Engineer: The target is a DUF4251 domain-containing protein from Flavobacteriales, possibly just one domain of it: MFLTSCFSTRSVIDDNFLVDDSSYSIEGNYSITFYFPQPYGEMYADLEIYFEDNDIKSKVYWFDGEEYILIKINKTELIDNTVFIDLVDQEVGNVEMEVYFVDANSISGFYAGQFRLKGERIK

The starting design is a 66-residue minibinder: SEAEREAALRAAAEQIRRDYGPDAEAFVLSQSFSAVSEYLKKHVPPFRDVELTREDLAELRRLLRQ

Predicted structure:
């Protein structure tokens, strides 16, 4: 019993995730918390998801501690129950953000394939 | 080809079932795209040379939902 360990260094089951239930729209604004290691810790962004001519689009506004800064988005894709956002992080460059819709108001996901994120729909 | 891609995805699903048993679906649904891709490169021969796509991951998850 070995070499299942490639996934054991991450929380395997802790994330809540959802099979797509089309009973609700994913369009909206979400308040995001990122869980980075120190010295960054908890960081914040606002995420907007919308459709334009049947194409999914997104905007990401990174909170720098004082104001929200619009981040460059290279691509947004909805595939099954996951929105993938290819963005340009100001510090590290190209990054993938993955967003899973837990229910109509809640999201979970990953930043850069590593760091957990969670979010809630804003009224 | 599509047939080769489908066969590779079925092989991946079987490998995950061997490694995780009843937890196979939960495992693949709880991991990032890059983590699943890395696992497949290490453990599933067809994926050593072929990059997993986002569409492939969605299909893999569907295969494991059975």
């Amino acid at each position: 019993m070995f070499l299942t360990s490639c996934f054991s260094t991450r929380s395997v089951i802790d994330d809540n995730f959802l099979v797509d239930d089309s009973s609700y729209s994913i369009e909206g604004n979400y308040s995001i918390t990122f869980y980075f290691p120190q010295p960054y810790g908890e960081m914040y962004a606002d995420l907007e998801i919308y459709f334009e001519d049947n194409d999914i689009k997104s905007k990401v506004y990174w909170f720098d501690g004082e104001e929200y800064i619009l981040i460059k988005i290279n691509k947004t894709e909805l595939i099954d129950n996951t929105v993938f956002i290819d963005l340009v992080d100001q510090e590290v460059g190209n990054v993938e953000m993955e967003v899973y819709f837990v229910d109509a108001n809640s999201i979970s996901g990953f930043y850069a394939g590593q760091f957990r994120l969670k979010g809630e729909r804003i009224k | 080809s599509e047939a080769e891609r489908e066969a590779a995805l079925r092989a991946a699903a079987e490998q995950i079932r061997r490694d995780y048993g009843p937890d196979a679906e939960a495992f693949v649904l709880s991991q990032s795209f890059s983590a699943v891709s890395e696992y497949l490169k290490k453990h599933v021969p067809p994926f050593r040379d072929v990059e997993l796509t986002r569409e492939d991951l969605a299909e893999l998850r569907r295969l494991l939902r059975q």

How does it sit on the target?

Analyst: Every structure and binding effect here is a prediction, with no binder made or tested. The binder's Arg54, in helix 4, forms salt bridges with the target's Glu77, Asp86 and Glu96 and rests on Ile79 and Phe84, all strand residues. Its neighbour Glu55 lies near the like-charged Glu77.

The binder's Ser32, in a loop, lies against the target's Phe110 and Gly113 and hydrogen bonds to the Gly113 backbone, while the backbone of the binder's Phe33 bonds to Glu98. Elsewhere, its Phe27, Gln31 and Tyr39 lean on the target's Phe7, and its Arg65 on Val19.

Engineer: Each step changes the incumbent, the best design so far. Does p.Glu55Val improve predicted recognition of the target?

Analyst: No; predicted recognition is about the same. Valine removes a negative charge from beside the target's Glu77, which might seem helpful, but the variant cannot be placed reliably, so there are no new contacts to interpret.

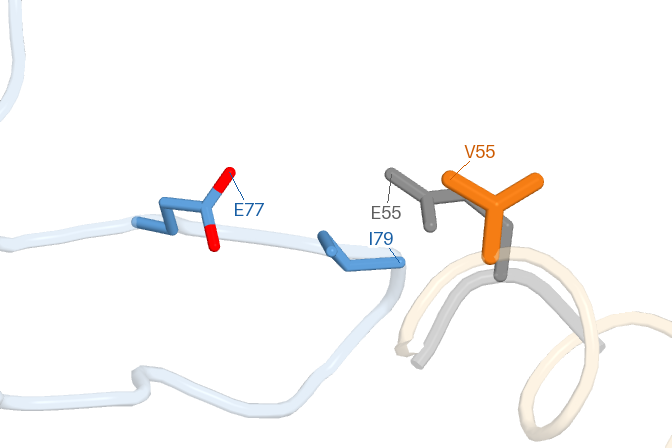
The binder's p.Glu55Val near the target's Glu77 and Ile79, with the old side chain gray, the new one orange and target residues blue. These views use one predicted model apiece and draw its polar contacts as dashes; some don't hold up in repeat predictions, and the text doesn't count them.

Engineer: I'd welcome your opinion on whether p.Arg62Gln pushes the modelled affinity up or down.

Analyst: Neither direction, it seems. This helix 4 arginine has no consistent partner in the starting design, and glutamine only grazes the target's Asp80, so little is exchanged.

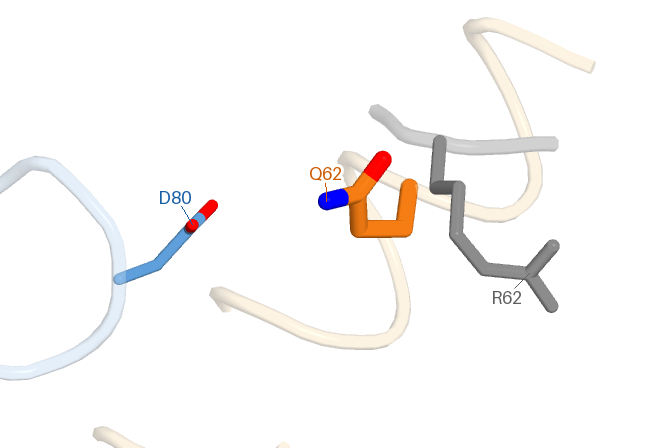
The p.Arg62Gln substitution beside the target's Asp80.

Engineer: Is it true that p.Tyr39Phe with p.Arg65His would leave predicted binding unaffected?

Analyst: Yes, essentially unaffected. Position 39, in helix 3, loses its hold on the target's Phe7, and position 65, in the tail, lets go of Val19. Those contacts apparently contribute little.

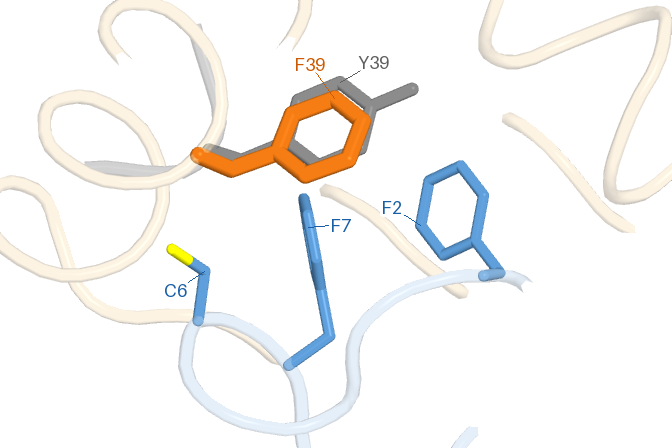
The p.Tyr39Phe substitution with the target's Phe2, Cys6 and Phe7.

Engineer: Is computed binding worse or better with p.Glu55Asp?

Analyst: Neither; it is about level. Aspartate keeps the charge on a shorter side chain. The binder shifts, and the residue goes from lying near the target's Glu77 to brushing Ile79. The starting design remains the incumbent.

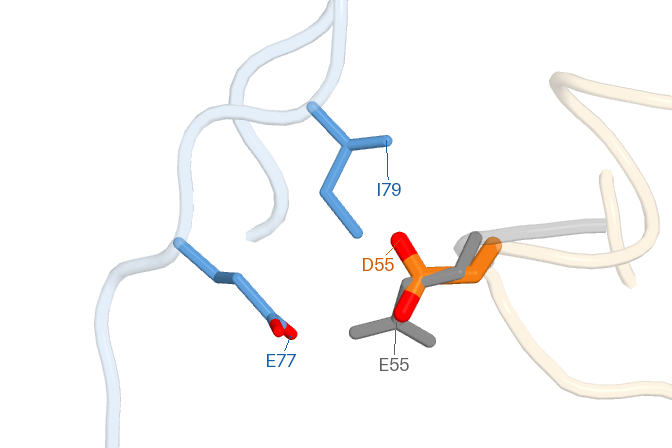
The p.Glu55Asp substitution with the target's Glu77 and Ile79.

Engineer: Will the target be bound less tightly in the model after p.Ser34Gln?

Analyst: No, it is predicted to be bound more tightly, and this becomes the incumbent. Serine, in helix 3, only skims the target's Glu98 and Gly113, whereas the longer glutamine settles against Gly113. Glycine has no side chain, so extra reach plausibly helps cover its exposed backbone.

The binder also repositions. Its Phe33 now rests on the target's Phe84, its Glu55 rests on Ile79, and its Arg62 forms a salt bridge with Asp80.

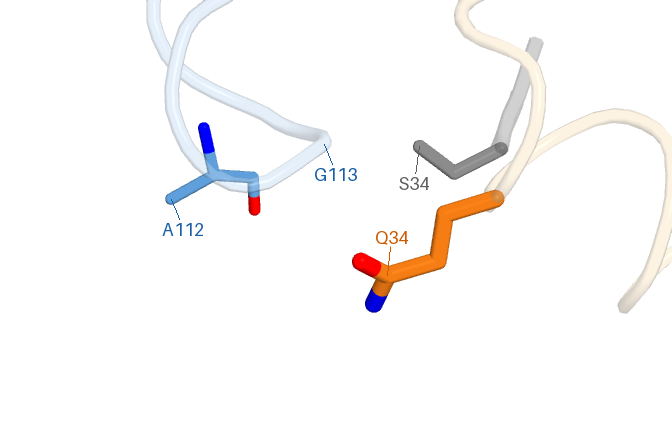
The p.Ser34Gln substitution with the target's Ala112 and Gly113.

Engineer: Does p.Arg54Tyr confer better recognition in the prediction?

Analyst: No, predicted recognition worsens sharply. Arginine pairs with the target's Glu77, Asp86 and Glu96 while lying on Ile79 and Phe84, despite the positive Lys75 nearby. Tyrosine offers bulk without charge, and no dependable placement emerges. The lost salt bridges are the likely cause.

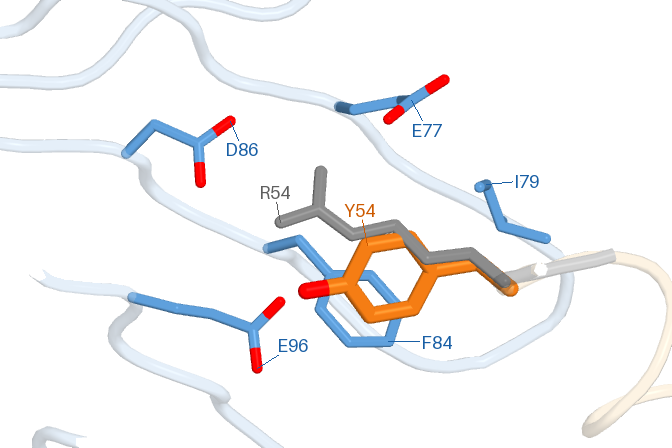
The p.Arg54Tyr variant overlaid on the earlier pose, with the target's Glu77, Ile79, Phe84, Asp86 and Glu96.

Engineer: Do you expect p.Glu55Arg with p.Arg62Gln to push affinity up or down?

Analyst: Neither, by the prediction. Position 55 sheds its charge conflict with the target's Glu77 but loosens on Ile79, and position 62 trades its salt bridge with Asp80 for a faint touch. The effects may cancel, or all may be small.

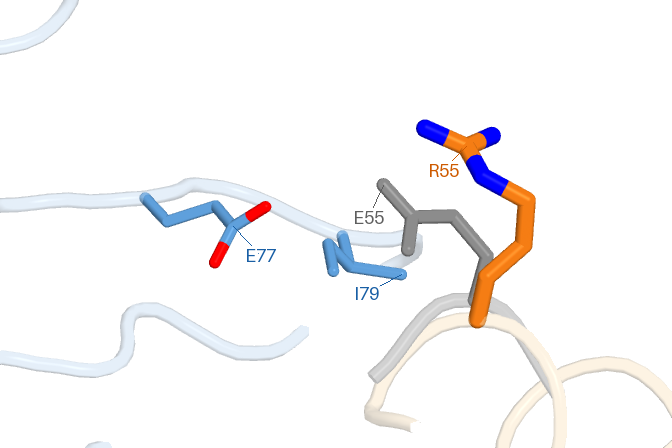
The p.Glu55Arg substitution with the target's Glu77 and Ile79.

Engineer: Is it true that p.Leu29Ile with p.Glu55Gln would leave modelled binding unaffected?

Analyst: Yes, it hardly moves. Position 29, in helix 2, swaps glancing contact with the target's Phe17 and Leu18 for the same with Asn16. Gln55 drops the charge near Glu77 but only brushes Ile79. Again, removing that repulsion brings no evident gain.

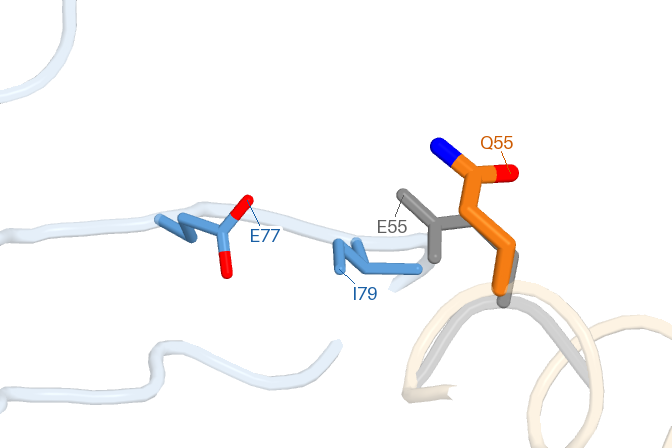
The p.Glu55Gln substitution with the target's Glu77 and Ile79.

Engineer: Is predicted binding worse or better with p.Ser30Val and p.Glu55Met?

Analyst: Much worse in the prediction, with no trustworthy arrangement of the complex. The binder's Ser30, in helix 2, lightly touches the target's Phe110 and Arg116, and Glu55 rests on Ile79. Branched valine may fit poorly where serine sits, especially as other changes at 55 are tolerated, but neither substitution is isolated.

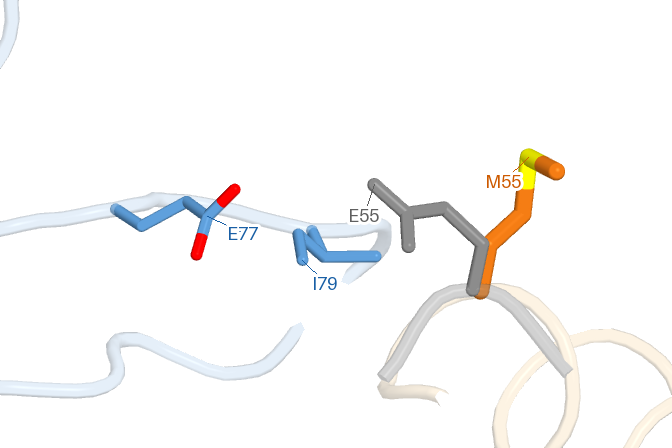
The p.Glu55Met variant overlaid on the earlier pose, with the target's Glu77 and Ile79.

Engineer: Is the target expected to be bound less tightly after p.Leu29Glu?

Analyst: No, about equally tightly in the model. The leucine's slight contact with the target's Phe17 and Leu18 disappears and the binder shifts. Accepting a charge in place of a hydrophobic group suggests this position is peripheral.

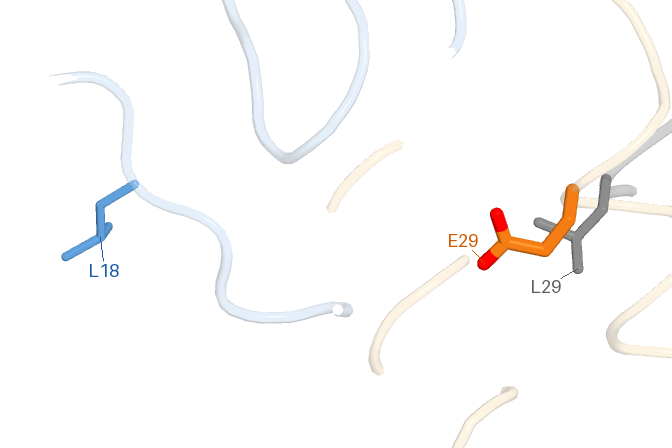
The p.Leu29Glu substitution near the target's Leu18.

Engineer: Does p.Phe33Leu improve computed recognition?

Analyst: No; computed recognition is essentially unaffected. Leucine gives up the packing against the target's Phe84 but keeps the backbone hydrogen bond to Glu98. The aromatic ring therefore seems dispensable.

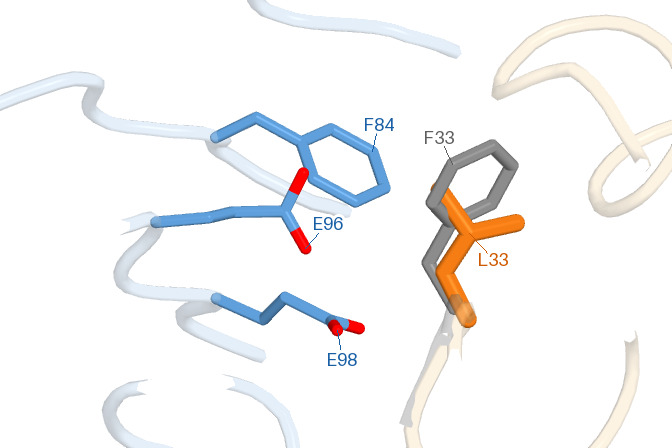
The p.Phe33Leu substitution with the target's Phe84, Glu96 and Glu98.

Engineer: In your opinion, does p.Arg54Ser push predicted affinity up or down?

Analyst: Down, and steeply, with the binder's modelled position left uncertain. Serine has neither the charge for the target's acidic cluster nor the length to cover Ile79 and Phe84. A small side chain apparently replaces arginine no better than a large aromatic one.

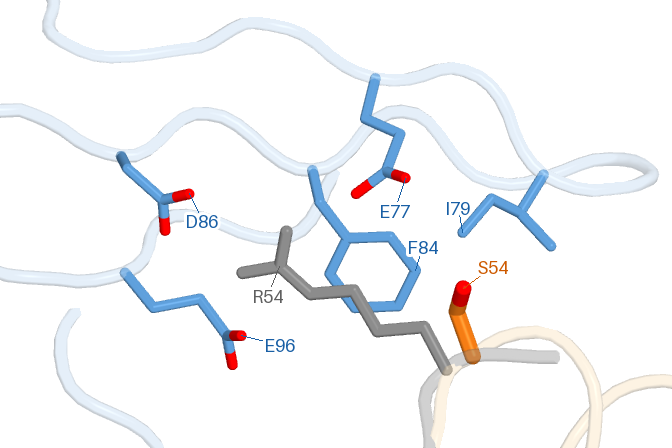
The p.Arg54Ser variant overlaid on the earlier pose, with the target's Glu77, Ile79, Phe84, Asp86 and Glu96.

Engineer: Is it true that p.Phe33Gln would leave predicted binding unaffected?

Analyst: No, predicted binding drops heavily, and the complex has no reliable geometry. Losing contact with the target's Phe84 cannot be the whole reason, since leucine loses it too. Perhaps a neutral polar side chain supports the start of helix 3 less well, but the contacts don't settle this.

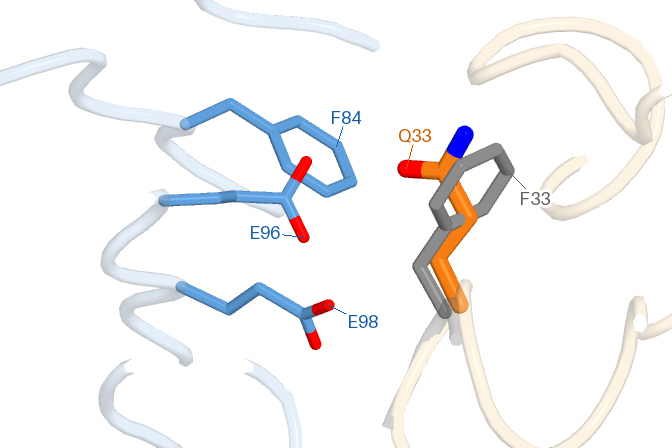
The p.Phe33Gln variant overlaid on the earlier pose, with the target's Phe84, Glu96 and Glu98.

Engineer: Is modelled binding worse or better with p.Phe33Tyr and p.Glu55Val?

Analyst: Far worse in the model, which finds no convincing placement. Tyrosine adds a hydroxyl to the ring lying on the target's Phe84, and valine replaces the glutamate on Ile79. Val55 alone makes little difference in the starting design, which casts suspicion on tyrosine, although the background differs here.

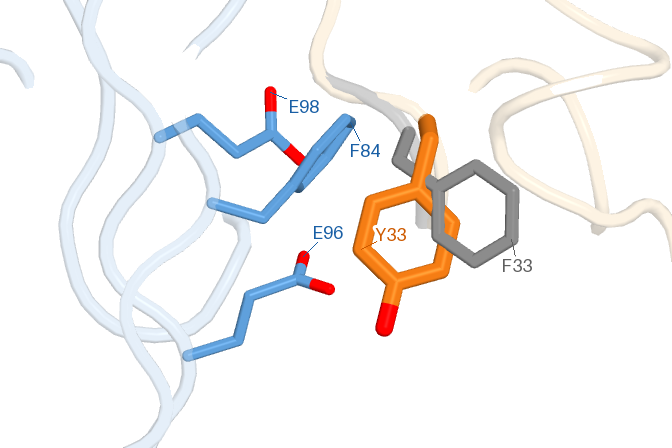
The p.Phe33Tyr variant overlaid on the earlier pose, with the target's Phe84, Glu96 and Glu98.

Engineer: Will the target be bound less tightly after p.Gln31Lys, as computed?

Analyst: No, the computed grip is much the same. This loop glutamine grazes the target's Cys6, Tyr100 and Phe110. After a shift in pose, lysine grazes just Tyr100 and Phe110 and finds no acidic partner. The incumbent still carries only p.Ser34Gln.

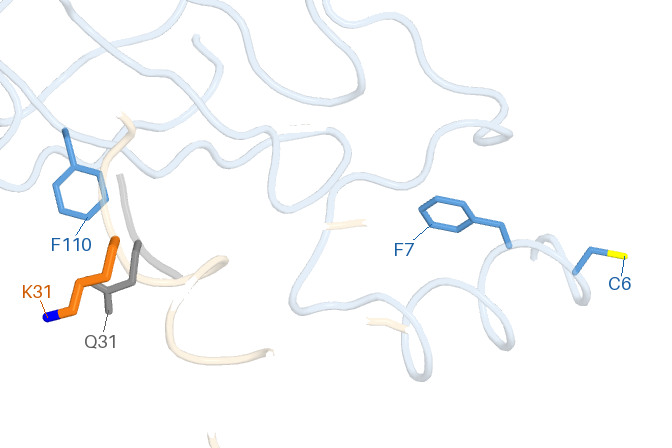
The p.Gln31Lys substitution with the target's Cys6, Phe7 and Phe110.

Engineer: Do p.Phe27Trp and p.Glu59Arg together improve predicted recognition?

Analyst: Yes, predicted recognition improves, and both join the incumbent. Neither position 27, in helix 2, nor position 59, in helix 4, keeps contact with the target before or after, so direct contacts don't explain it and neither can take the credit. The binder does move, and its Phe33 no longer rests on the target's Phe84.

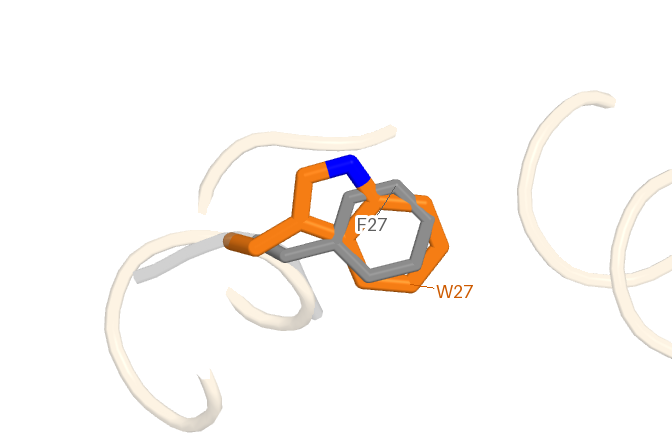
The p.Phe27Trp substitution, with the old binder overlaid on the new pose and no target residue close enough to draw.

Engineer: I'd welcome your view on whether p.Arg54Ile with p.Glu55Tyr sends modelled affinity up or down.

Analyst: Far down in the model, and the binder has no well-defined position. Isoleucine could suit the target's Ile79 and Phe84 but cannot make arginine's salt bridges. That fits the other replacements at 54, though Tyr55, replacing a glutamate that rests on Ile79, may share the blame.

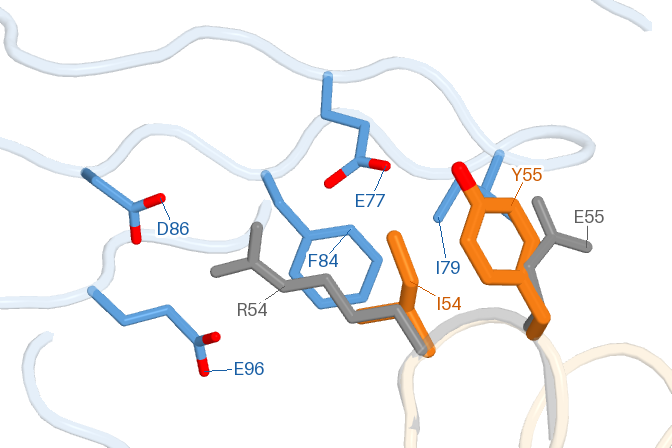
The p.Arg54Ile and p.Glu55Tyr variant overlaid on the earlier pose, with the target's Glu77, Ile79, Phe84, Asp86 and Glu96.

Engineer: Is it true that p.Gln15Arg with p.Ala58Lys would leave computed binding unaffected?

Analyst: No, computed binding drops, so the incumbent stays. Position 15, in helix 1, has no lasting target contact either way. In helix 4, Lys58 presses on the target's Ile79 and Asp80, which alanine only skims, and the binder's Phe33 regains Phe84. However, its Glu55 loses Ile79 and its Arg62 loses the bridge to Asp80. Lysine may crowd out its neighbours, though it is not tried alone.

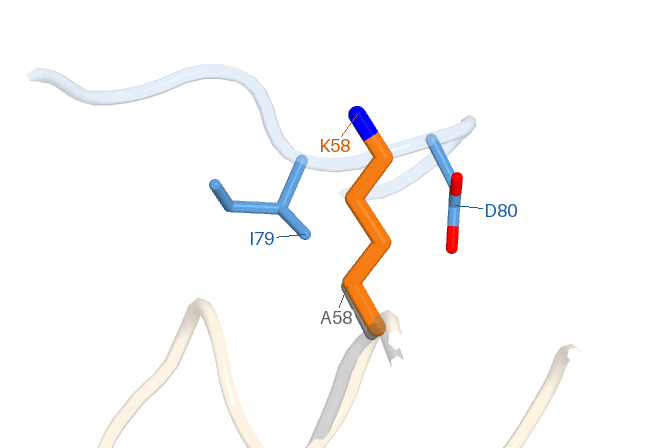
The p.Ala58Lys substitution with the target's Ile79 and Asp80, the old binder overlaid on the new pose.

Engineer: Is predicted binding worse or better with p.Phe33Arg?

Analyst: Much better in the prediction, making this the incumbent. The binder shifts, and arginine keeps the backbone hydrogen bond to the target's Glu98 while adding a salt bridge with Glu96. Reach and positive charge probably let it use an acidic partner that phenylalanine, leucine and glutamine cannot pair with in this way, although leucine and glutamine are tried on an earlier incumbent.

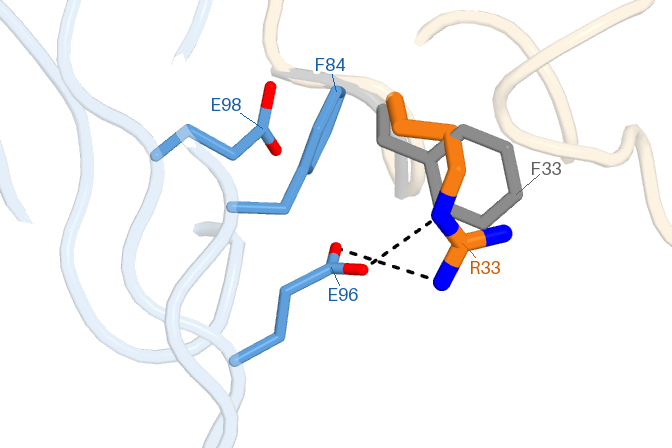
The p.Phe33Arg substitution with the target's Phe84, Glu96 and Glu98, the old binder overlaid on the new pose.

Engineer: Which design is best overall?

Analyst: The one carrying p.Phe27Trp, p.Phe33Arg, p.Ser34Gln and p.Glu59Arg. It is predicted to bind far better than the start, and its interface is modelled with confidence. Its sequence is: SEAEREAALRAAAEQIRRDYGPDAEAWVLSQSRQAVSEYLKKHVPPFRDVELTREDLARLRRLLRQ

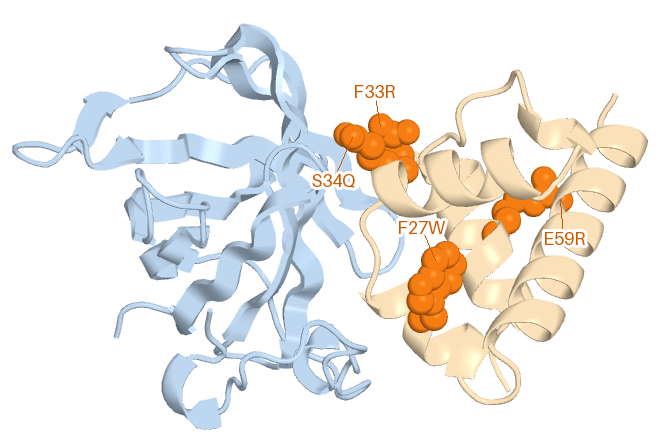
The final complex, with the target pale blue, the binder pale orange and side chains that differ from the start as orange spheres.

Engineer: What does this target want from a binder?

Analyst: The predictions favor long, positive side chains aimed at its acidic strands. The binder's Arg54 bridges to the target's Glu77, Asp86 and Glu96 while covering Ile79 and Phe84, and its Arg33 also engages Glu96. At the edge, its Arg62 pairs with Asp80 and its Glu55 rests on Ile79, though both seem more replaceable.

They also favor a close fit along binder positions 31 to 34. The backbones of Gln31 and Arg33 hydrogen bond to the target's Tyr100 and Glu98, the small Ser32 nestles against Phe110 and Gly113, and the longer Gln34 covers Gly113. Trp27 and Arg59 are favored as a pair, for reasons the contacts don't reveal.

The predictions argue against replacing Arg54 or putting glutamine at 33. Tyr33, Val30 and Lys58 are suspect, but appear only alongside other substitutions. Positive charge is no general remedy: it brings no clear predicted gain at 31 or in the pair containing Arg55, and seems most useful where it actually forms a salt bridge.